Researcher: The target is the chemoreceptor zinc-binding domain-containing protein from Bdellovibrio, and the binder is a nanobody. Here are the two chains, each numbered straight along its sequence rather than by an antibody scheme.
Target: MKTNDIVLAHAKYKLSLRNFVENGSELQVPDEDLLFWLRDNKRSLSHLPAFQHLEKEHEAFCNYVSAVLTLVDAGQRSQARELIKSEMFVLLSEEIVSSIAVLERAAK
Starting binder: QVQLQESGGGLVQPGGSLRLSCAASGDIDSILAIGWYRQSPGKQRELVATIVRVLGIDHVYSVKGRFTISRENAKNAWYLQMNSLKPEDTGVYYCHALGLGSPDSWGQGTQVTVSS

The two are predicted to dock like this:
Amino acid sequence: MKTNDIVLAHAKYKLSLRNFVENGSELQVPDEDLLFWLRDNKRSLSHLPAFQHLEKEHEAFCNYVSAVLTLVDAGQRSQARELIKSEMFVLLSEEIVSSIAVLERAAK
Amino acid sequence: QVQLQESGGGLVQPGGSLRLSCAASGDIDSILAIGWYRQSPGKQRELVATIVRVLGIDHVYSVKGRFTISRENAKNAWYLQMNSLKPEDTGVYYCHALGLGSPDSWGQGTQVTVSS
């Protein structure tokens, strides 16, 4: 899977998460594509600082999303909505996209 | 409404450590999340660590591996422990509170300078 495909998959996951929190729809696109991409590329790329940063950023993002999903499951949609609307969430996601771009340049 | 005051900034040598404090007053029970952000000259503000309240329990999410956010047991102060500081860590550090049903609150910022 190319890096452009990973960025698109991440964006689609965020849209799906927003619809789930706002409308109660099923969460249909997991962020597993980035997880599998990191796993599949770890042996060849883990020496690069950008890859190490991306792994940590992805972990932080997933933990944040887990908090959102826990709140939805507990019926606390107002709190879940505030978390996904926050600048905090936006910056976590933007760090991932930025690190993918840096990593793509470093690996060429 | 919540009021925030940062403290603990200053000048430190590379490799050193610094602990920032964020003291909150007012409607502390309305706080959903506390974040530490930094803004370096000429750059956009970035999140460095956050603590999020989930069902009354605080959960820590650290974005920068050398930085750790923690909460004081007295429940109205939060800390950012910064280790192995580098010159690129220089900037103004802000404490931010995300509140449920309230406007977000920002501290005034504290300057951190890492210089040889």
């Amino acid at each position: 899977m190319k890096t452009n495909d990973i960025v698109l998959a991440h964006a689609k996951y965020k849209l799906s998460l927003r619809n789930f929190v706002e409308n109660g729809s099923e969460l249909q696109v997991p962020d597993e594509d980035l997880l599998f991409w990191l796993r599949d590329n770890k042996r060849s790329l883990s020496h690069l600082p950008a890859f190490q940063h991306l792994e940590k950023e992805h972990e932080a993002f997933c933990n944040y999303v887990s908090a959102v999903l826990t709140l939805v499951d507990a019926g606390q949609r107002s709190q879940a909505r505030e978390l996904i609307k926050s600048e905090m969430f936006v910056l976590l996601s933007e760090e991932i996209v930025s690190s993918i771009a840096v990593l793509e340049r470093a690996a060429k | 409404q919540v009021q925030l005051q940062e403290s603990g900034g200053g000048l430190v040598q590379p490799g050193g450590s610094l602990r920032l404090s964020c003291a909150a007053s007012g409607d502390i029970d309305s706080i959903l999340a506390i974040g530490w952000y930094r803004q370096s000259p000429g750059k956009q503000r970035e999140l460095v660590a956050t603590i999020v309240r989930v069902l009354g329990i605080d959960h820590v999410y650290s974005v920068k591996g050398r930085f750790t956010i923690s909460r004081e047991n007295a429940k109205n102060a939060w800390y950012l422990q910064m280790n192995s500081l580098k010159p690129e860590d220089t900037g103004v550090y802000y404490c931010h509170a995300l509140g449920l049903g309230s406007p977000d609150s920002w501290g005034q910022g504290t300057q951190v300078t890492v210089s040889s």
How does the starting design sit?

Modeller: Mostly on target helices, through a greasy patch ringed by acidic residues. In the binder's CDR1, L32 lies against target Q79 and E82, and A33 against M88. In CDR2, V52 reaches Y64 and L83, V54 reaches A67, T70 and L71, and L55 meets A74. In CDR3, L98 covers L83 and S86, while L100 rests on Q79. The framework helps: L47 packs against M88 and L92, and R45 forms a salt bridge with E87. Binder E46, though, sits near E95, which is also negative. All of this is computed: poses and binding effects alike are model predictions, and nothing here has been measured.

Researcher: Take CDR3 first. Would swapping the working design for the L100F candidate improve our hit against the target?

Modeller: No, the prediction is a lateral change, so the working design stays. L100 touches only Q79, whereas F100 spreads over S78, Q79 and E82, and binder H59 picks up A67. The ring brings more contact, but mostly beside polar residues, which may be why the extra surface earns little.

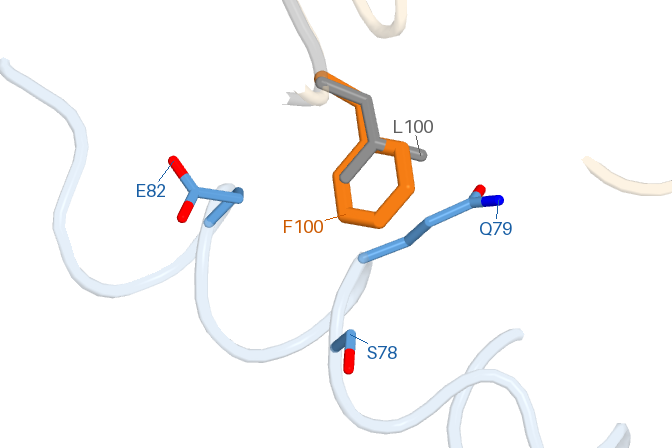
L100F in close-up, with the old side chain gray, the new one orange and target residues S78, Q79 and E82 blue. These views use one predicted model apiece and draw its polar contacts as dashes; some don't hold up in repeat predictions, and the text doesn't count them.

Researcher: Now CDR2. Does V54E favour or disfavour binding to the target?

Modeller: It is predicted to disfavour binding, and the edit is dropped. V54 nestles against A67, T70 and L71. The model finds no reliable placement for E54 there, probably because a negative charge gains nothing from a largely nonpolar spot.

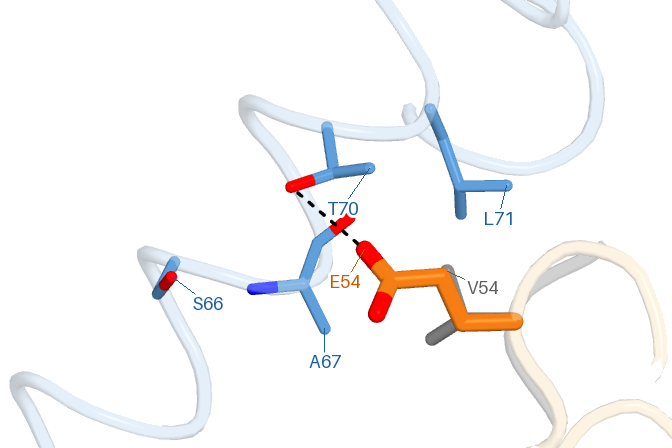
V54E beside target residues S66, A67, T70 and L71.

Researcher: Suppose A33Q were introduced into CDR1. What would happen to binding?

Modeller: Probably little change, by the prediction, and the working design stands. A33 is a small residue against M88. With Q33 the whole binder adopts a different pose, and the longer side chain lies on A67 and T70 instead. The two arrangements seem to balance out, though the contacts don't show why.

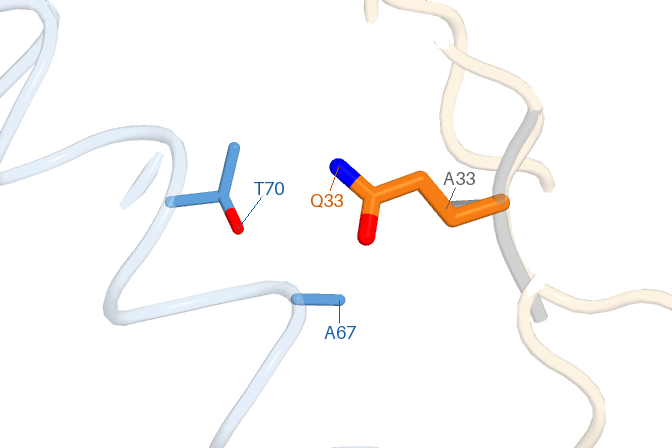
A33Q near target residues A67 and T70, with the old binder laid onto the new pose.

Researcher: Rank L32Y, also in CDR1, against the working design: which binds the target more strongly?

Modeller: The working design is the predicted stronger binder, so L32 stays. Leucine packs on Q79 and E82; the model can't place Y32 with confidence. A bulkier ring with a polar hydroxyl may simply not fit where leucine did.

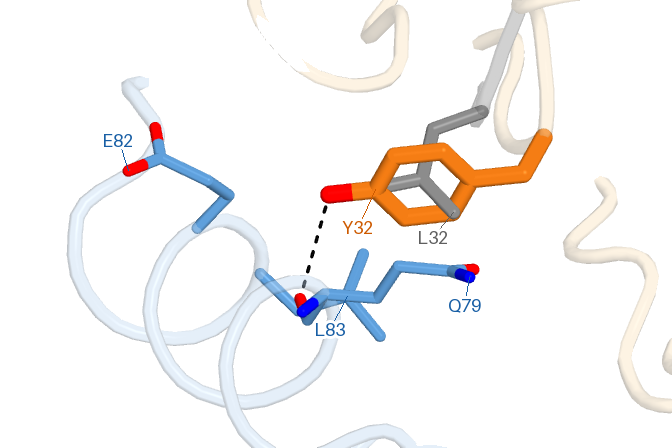
L32Y beside target residues Q79, E82 and L83.

Researcher: Would the L55S candidate, in CDR2, be an improvement on the working design?

Modeller: No, a predicted setback, and it isn't kept. L55 covers A74, a small nonpolar residue. S55 has no dependable position, and its short polar side chain likely offers too little greasy surface to replace leucine's.

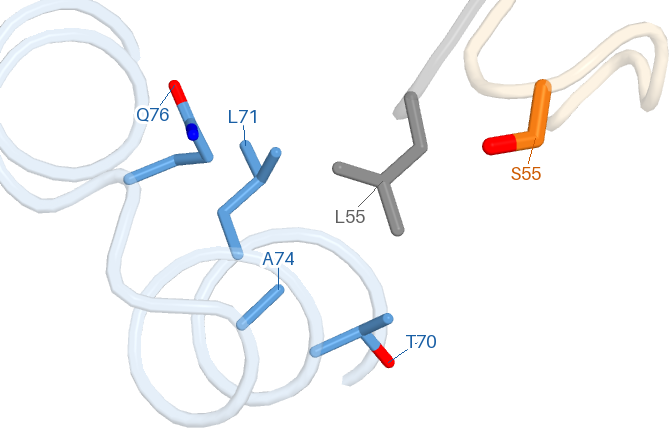
L55S near target residues T70, L71, A74 and Q76, with the variant laid onto the earlier design's pose.

Researcher: Back to position 100 in CDR3. Does L100D favour or disfavour binding?

Modeller: It favours binding, with a large predicted gain, and becomes the working design. L100 only packed on Q79; D100 keeps that contact and adds a hydrogen bond to the same residue. Nearby, Y37 now also packs on E87. A polar side chain plausibly suits polar Q79 better than a greasy one does.

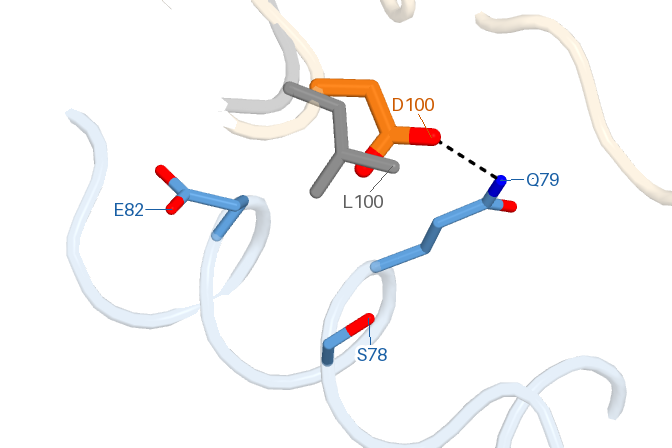
L100D beside target residues S78, Q79 and E82.

Researcher: Suppose D104Y, further along CDR3, is added to that design. What happens to its binding?

Modeller: Probably little change, as modelled, so D104 remains for now. Neither D104 nor Y104 holds a steady contact with the target. Around them contacts are traded: D100's hydrogen bond moves from Q79 to S78, and W106 packs on E87 while Y37 lets go of it. L47 also loses L91. With no direct contact at 104, a small effect is unsurprising.

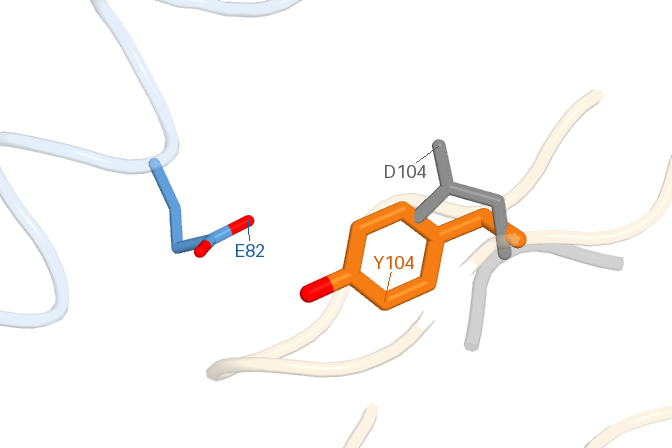
D104Y, with target residue E82 drawn.

Researcher: Position 55 again, this time L55T. Which binds more strongly, the candidate or the working design?

Modeller: The working design, by prediction; L55 stays. T55 only grazes A74, where leucine packed firmly. Threonine is shorter and carries a hydroxyl, so the likely loss is again greasy surface.

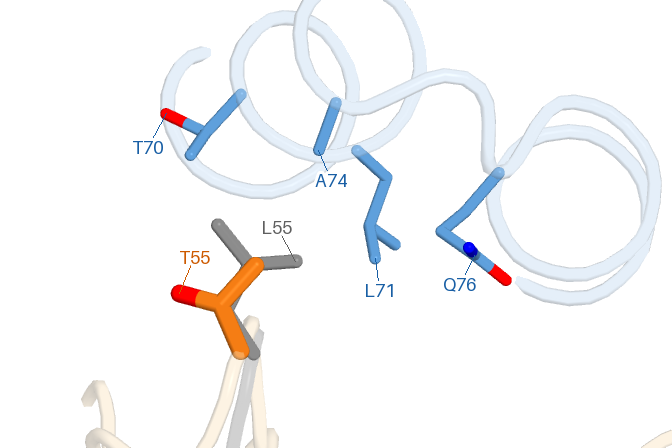
L55T near target residues T70, L71, A74 and Q76.

Researcher: Now three edits together: L32Q in CDR1, R53I in CDR2 and L98G in CDR3. Would that candidate improve our hit?

Modeller: No, a severe setback is predicted, and all three are discarded. L32 had packed on Q79 and L83, and L98 on L83 and S86; R53 had no steady contact. None of the replacements is confidently placed. Removing two greasy side chains at once may well be the cause, but the edits can't be separated.

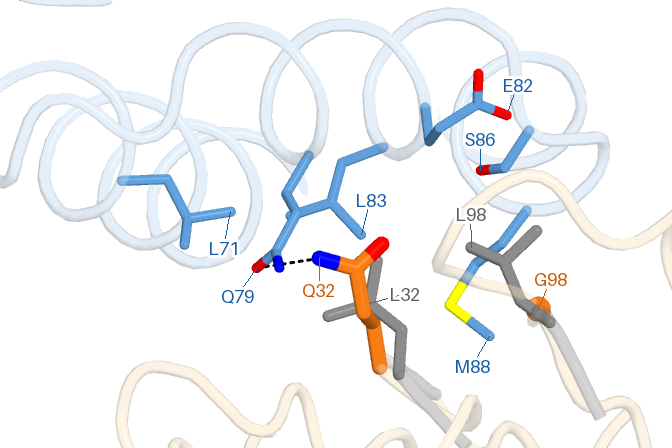
L32Q and L98G, with target residues L71, Q79, E82, L83, S86 and M88.

Researcher: Another trio: R53K in CDR2, with G99P and D104Y in CDR3. Does it favour binding or not?

Modeller: It is expected to favour binding, and all three edits enter the working design. G99 hardly met E82, whereas P99 packs on it. K53 and Y104, like the residues they replace, make no steady contact. L98 shifts from L83 to M88, while D100 loses its hydrogen bond to Q79 and Y37 its contact with E87. P99 shows the clearest local gain, but this candidate alone can't assign the credit.

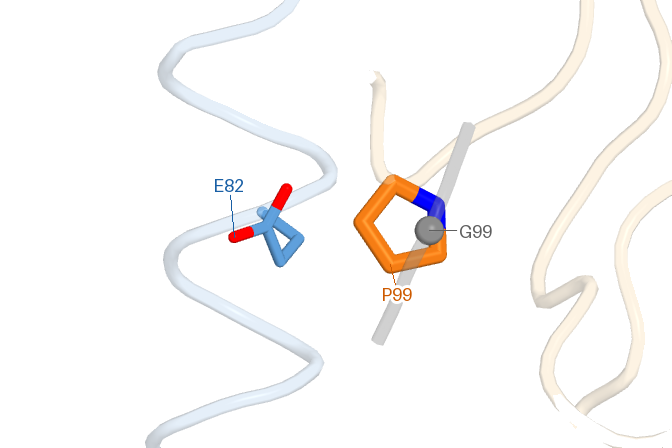
G99P beside target residue E82.

Researcher: Suppose P99Y is introduced there. What becomes of binding?

Modeller: It would probably weaken a great deal, according to the prediction, so P99 stays. Y99 brushes E82 where proline packed. L98 also loses M88, and L32 exchanges L83 for E82. Y37 does gain M88, including a hydrogen bond to its backbone, yet that evidently doesn't compensate in the model. The larger ring may disturb how this loop sits.

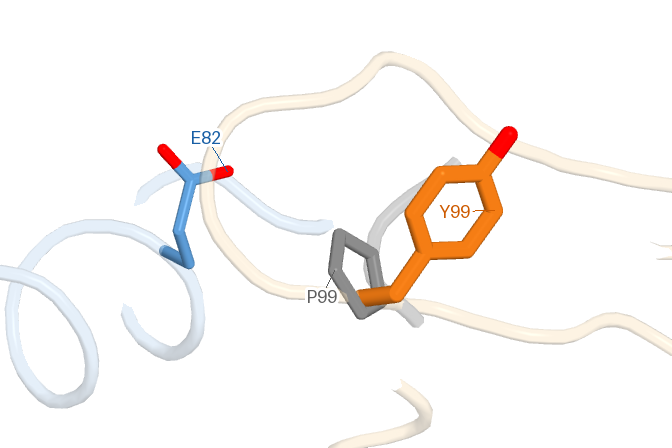
P99Y beside target residue E82.

Researcher: Rank L98I, next door in CDR3, against the working design.

Modeller: The working design is predicted to be much the stronger, and L98 is retained. I98 still packs on S86 and M88, so its own contacts don't explain the drop. Elsewhere P99 loses E82 and L32 loses L83, despite new hydrogen bonds from Y104 and from L47's backbone. The branched shape of isoleucine may disturb its neighbours.

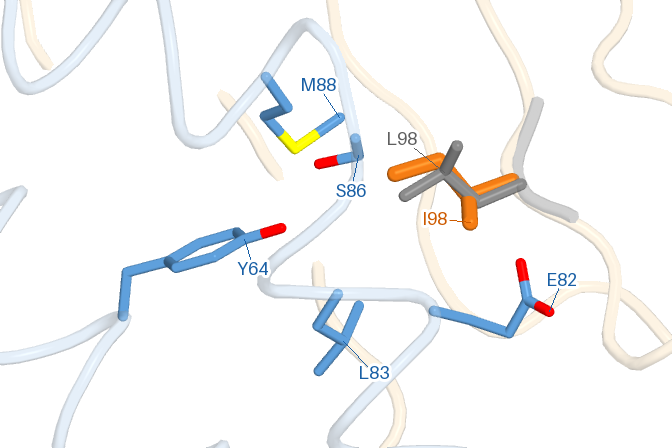
L98I among target residues Y64, E82, L83, S86 and M88.

Researcher: Would a candidate with L32M and A33E in CDR1, plus T50I in CDR2, improve our hit?

Modeller: No, the prediction is a heavy setback, and none of the three is kept. M32 still packs, on Q79 and E82. E33 even gains hydrogen bonds to Y64 and S86, and I50 moves from M88 to Y64. But K64 loses its salt bridge with E95, L98 loses M88 and P99 loses E82. Those losses may outweigh the gains; which edit drives them is unknown.

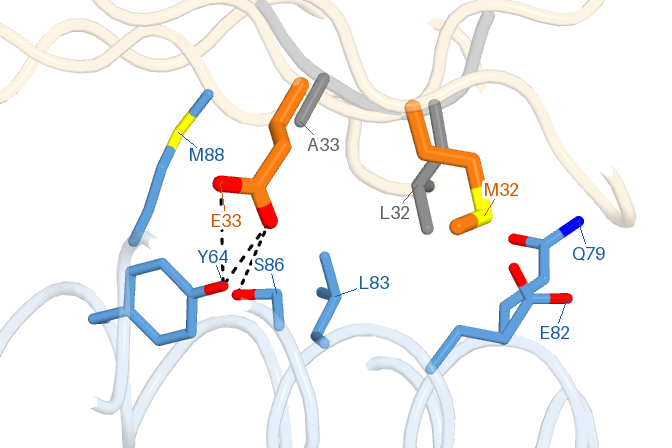
A33E and L32M among target residues Y64, Q79, E82, L83, S86 and M88.

Researcher: Does V52F, in CDR2, favour or disfavour binding?

Modeller: It strongly disfavours binding in the prediction, so V52 stays. Valine packs on Y64 and L83, but F52 has no trustworthy placement. The residue is still nonpolar, so size is the likelier problem.

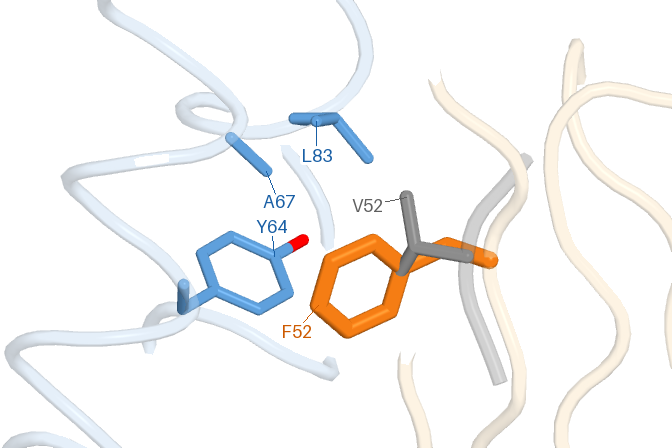
V52F near target residues Y64, A67 and L83.

Researcher: Suppose L55F were introduced, a larger side chain at 55. What would happen?

Modeller: Binding would probably weaken sharply, as modelled; L55 remains. F55 touches more than leucine did, adding T70 and Q76 to A74. However, K64's salt bridge with E95 disappears. Perhaps the bulk is accommodated only at the expense of contacts elsewhere.

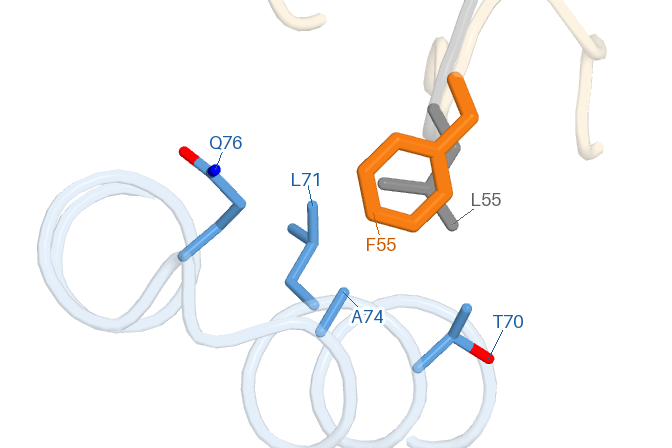
L55F near target residues T70, L71, A74 and Q76.

Researcher: Rank the combination of L32I in CDR1 with L98F and P99K in CDR3 against the working design.

Modeller: The working design comes out far stronger in the prediction, and the combination is rejected. L32 packed on Q79 and L83, L98 on S86 and M88, and P99 on E82. None of the three new side chains has a confident position. K99 could in principle attract acidic E82, but no such contact is seen, and the separate effects can't be untangled.

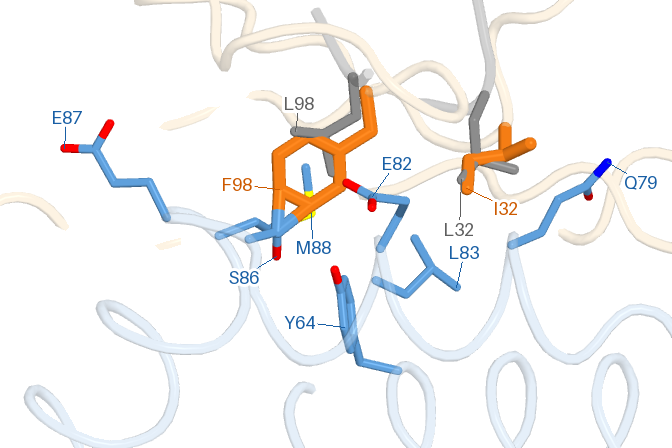
L98F and L32I, with target residues Y64, Q79, E82, L83, S86, E87 and M88.

Researcher: Would P99N make a better candidate than the working design?

Modeller: No, a large setback is predicted, and P99 is kept. N99 barely meets E82. L98 returns to L83 but gives up M88. As with tyrosine, the packing on E82 is lost, which suggests that proline's compact nonpolar surface matters here.

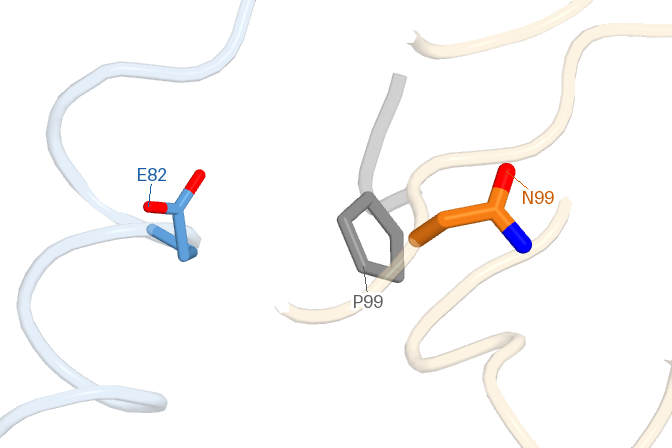
P99N beside target residue E82.

Researcher: Does T50F, in CDR2, favour or disfavour binding?

Modeller: It favours binding, by the prediction, and F50 joins the working design. T50 packed only on M88; F50 covers A60, Y64 and M88. V52 and Y61 give up Y64, while L32 gains E82 and L47's backbone hydrogen-bonds to E95. A broad aromatic face probably suits this nonpolar, partly aromatic surface better than small, polar threonine.

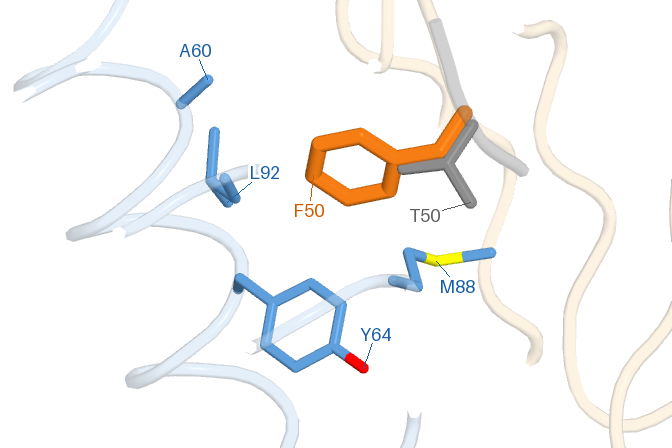
T50F among target residues A60, Y64, M88 and L92.

Researcher: Suppose G35L, in CDR1, is added to that. What happens to binding?

Modeller: It would probably weaken greatly, as computed, so G35 stays. G35 scarcely meets M88, and L35 packs on it. But the pose shifts: A33 loses M88 and L32 loses E82, though F50 gains N63. The added bulk likely pushes neighbours out of place.

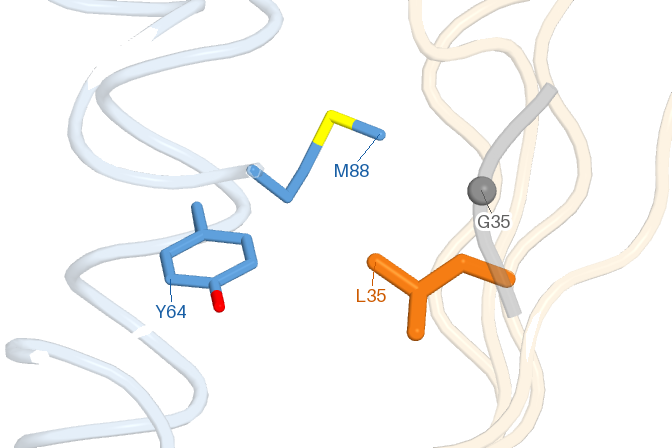
G35L beside target residues Y64 and M88.

Researcher: So which design leads overall?

Modeller: The one carrying L100D, R53K, G99P, D104Y and T50F, predicted to bind far better than the start.
Best design: QVQLQESGGGLVQPGGSLRLSCAASGDIDSILAIGWYRQSPGKQRELVAFIVKVLGIDHVYSVKGRFTISRENAKNAWYLQMNSLKPEDTGVYYCHALPDGSPYSWGQGTQVTVSS

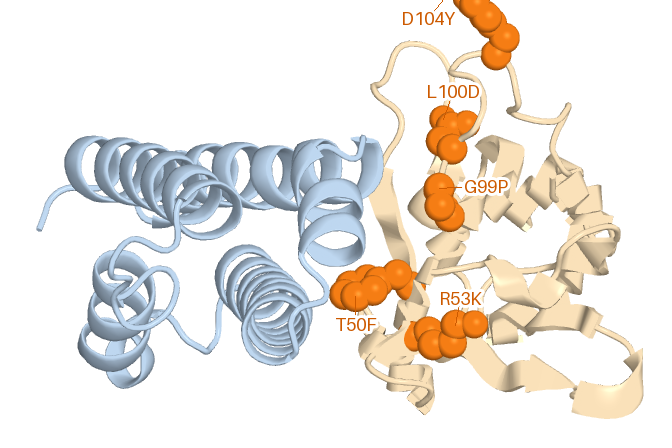
The whole final complex, target pale blue and binder pale orange, with the side chains that differ from the start as orange spheres.

Researcher: What does this target want from a binder?

Modeller: The predictions favor a greasy core of well-fitted side chains. Keep V54 on A67, T70 and L71, and leucine at 55 on A74: serine and threonine give too little, phenylalanine apparently too much. Keep V52 rather than phenylalanine, and leucine at 32 and 98, where no replacement tried helps, though several came in combinations. At 50, use a broad aromatic over A60, Y64 and M88.

At 99, proline against E82 outranks tyrosine and asparagine; its advantage over glycine was seen only alongside other edits. At 100, aspartate beats leucine, although its hydrogen bond to Q79 doesn't last into the final pose, so the reason stays open. In the framework, K64 supplies positive charge to E57 and E95, a pairing worth protecting.

Avoid charge at 54 and bulk at 35, and don't judge an edit by its own contacts alone: L98I, L55F and G35L all keep or gain them, yet are predicted to bind far worse.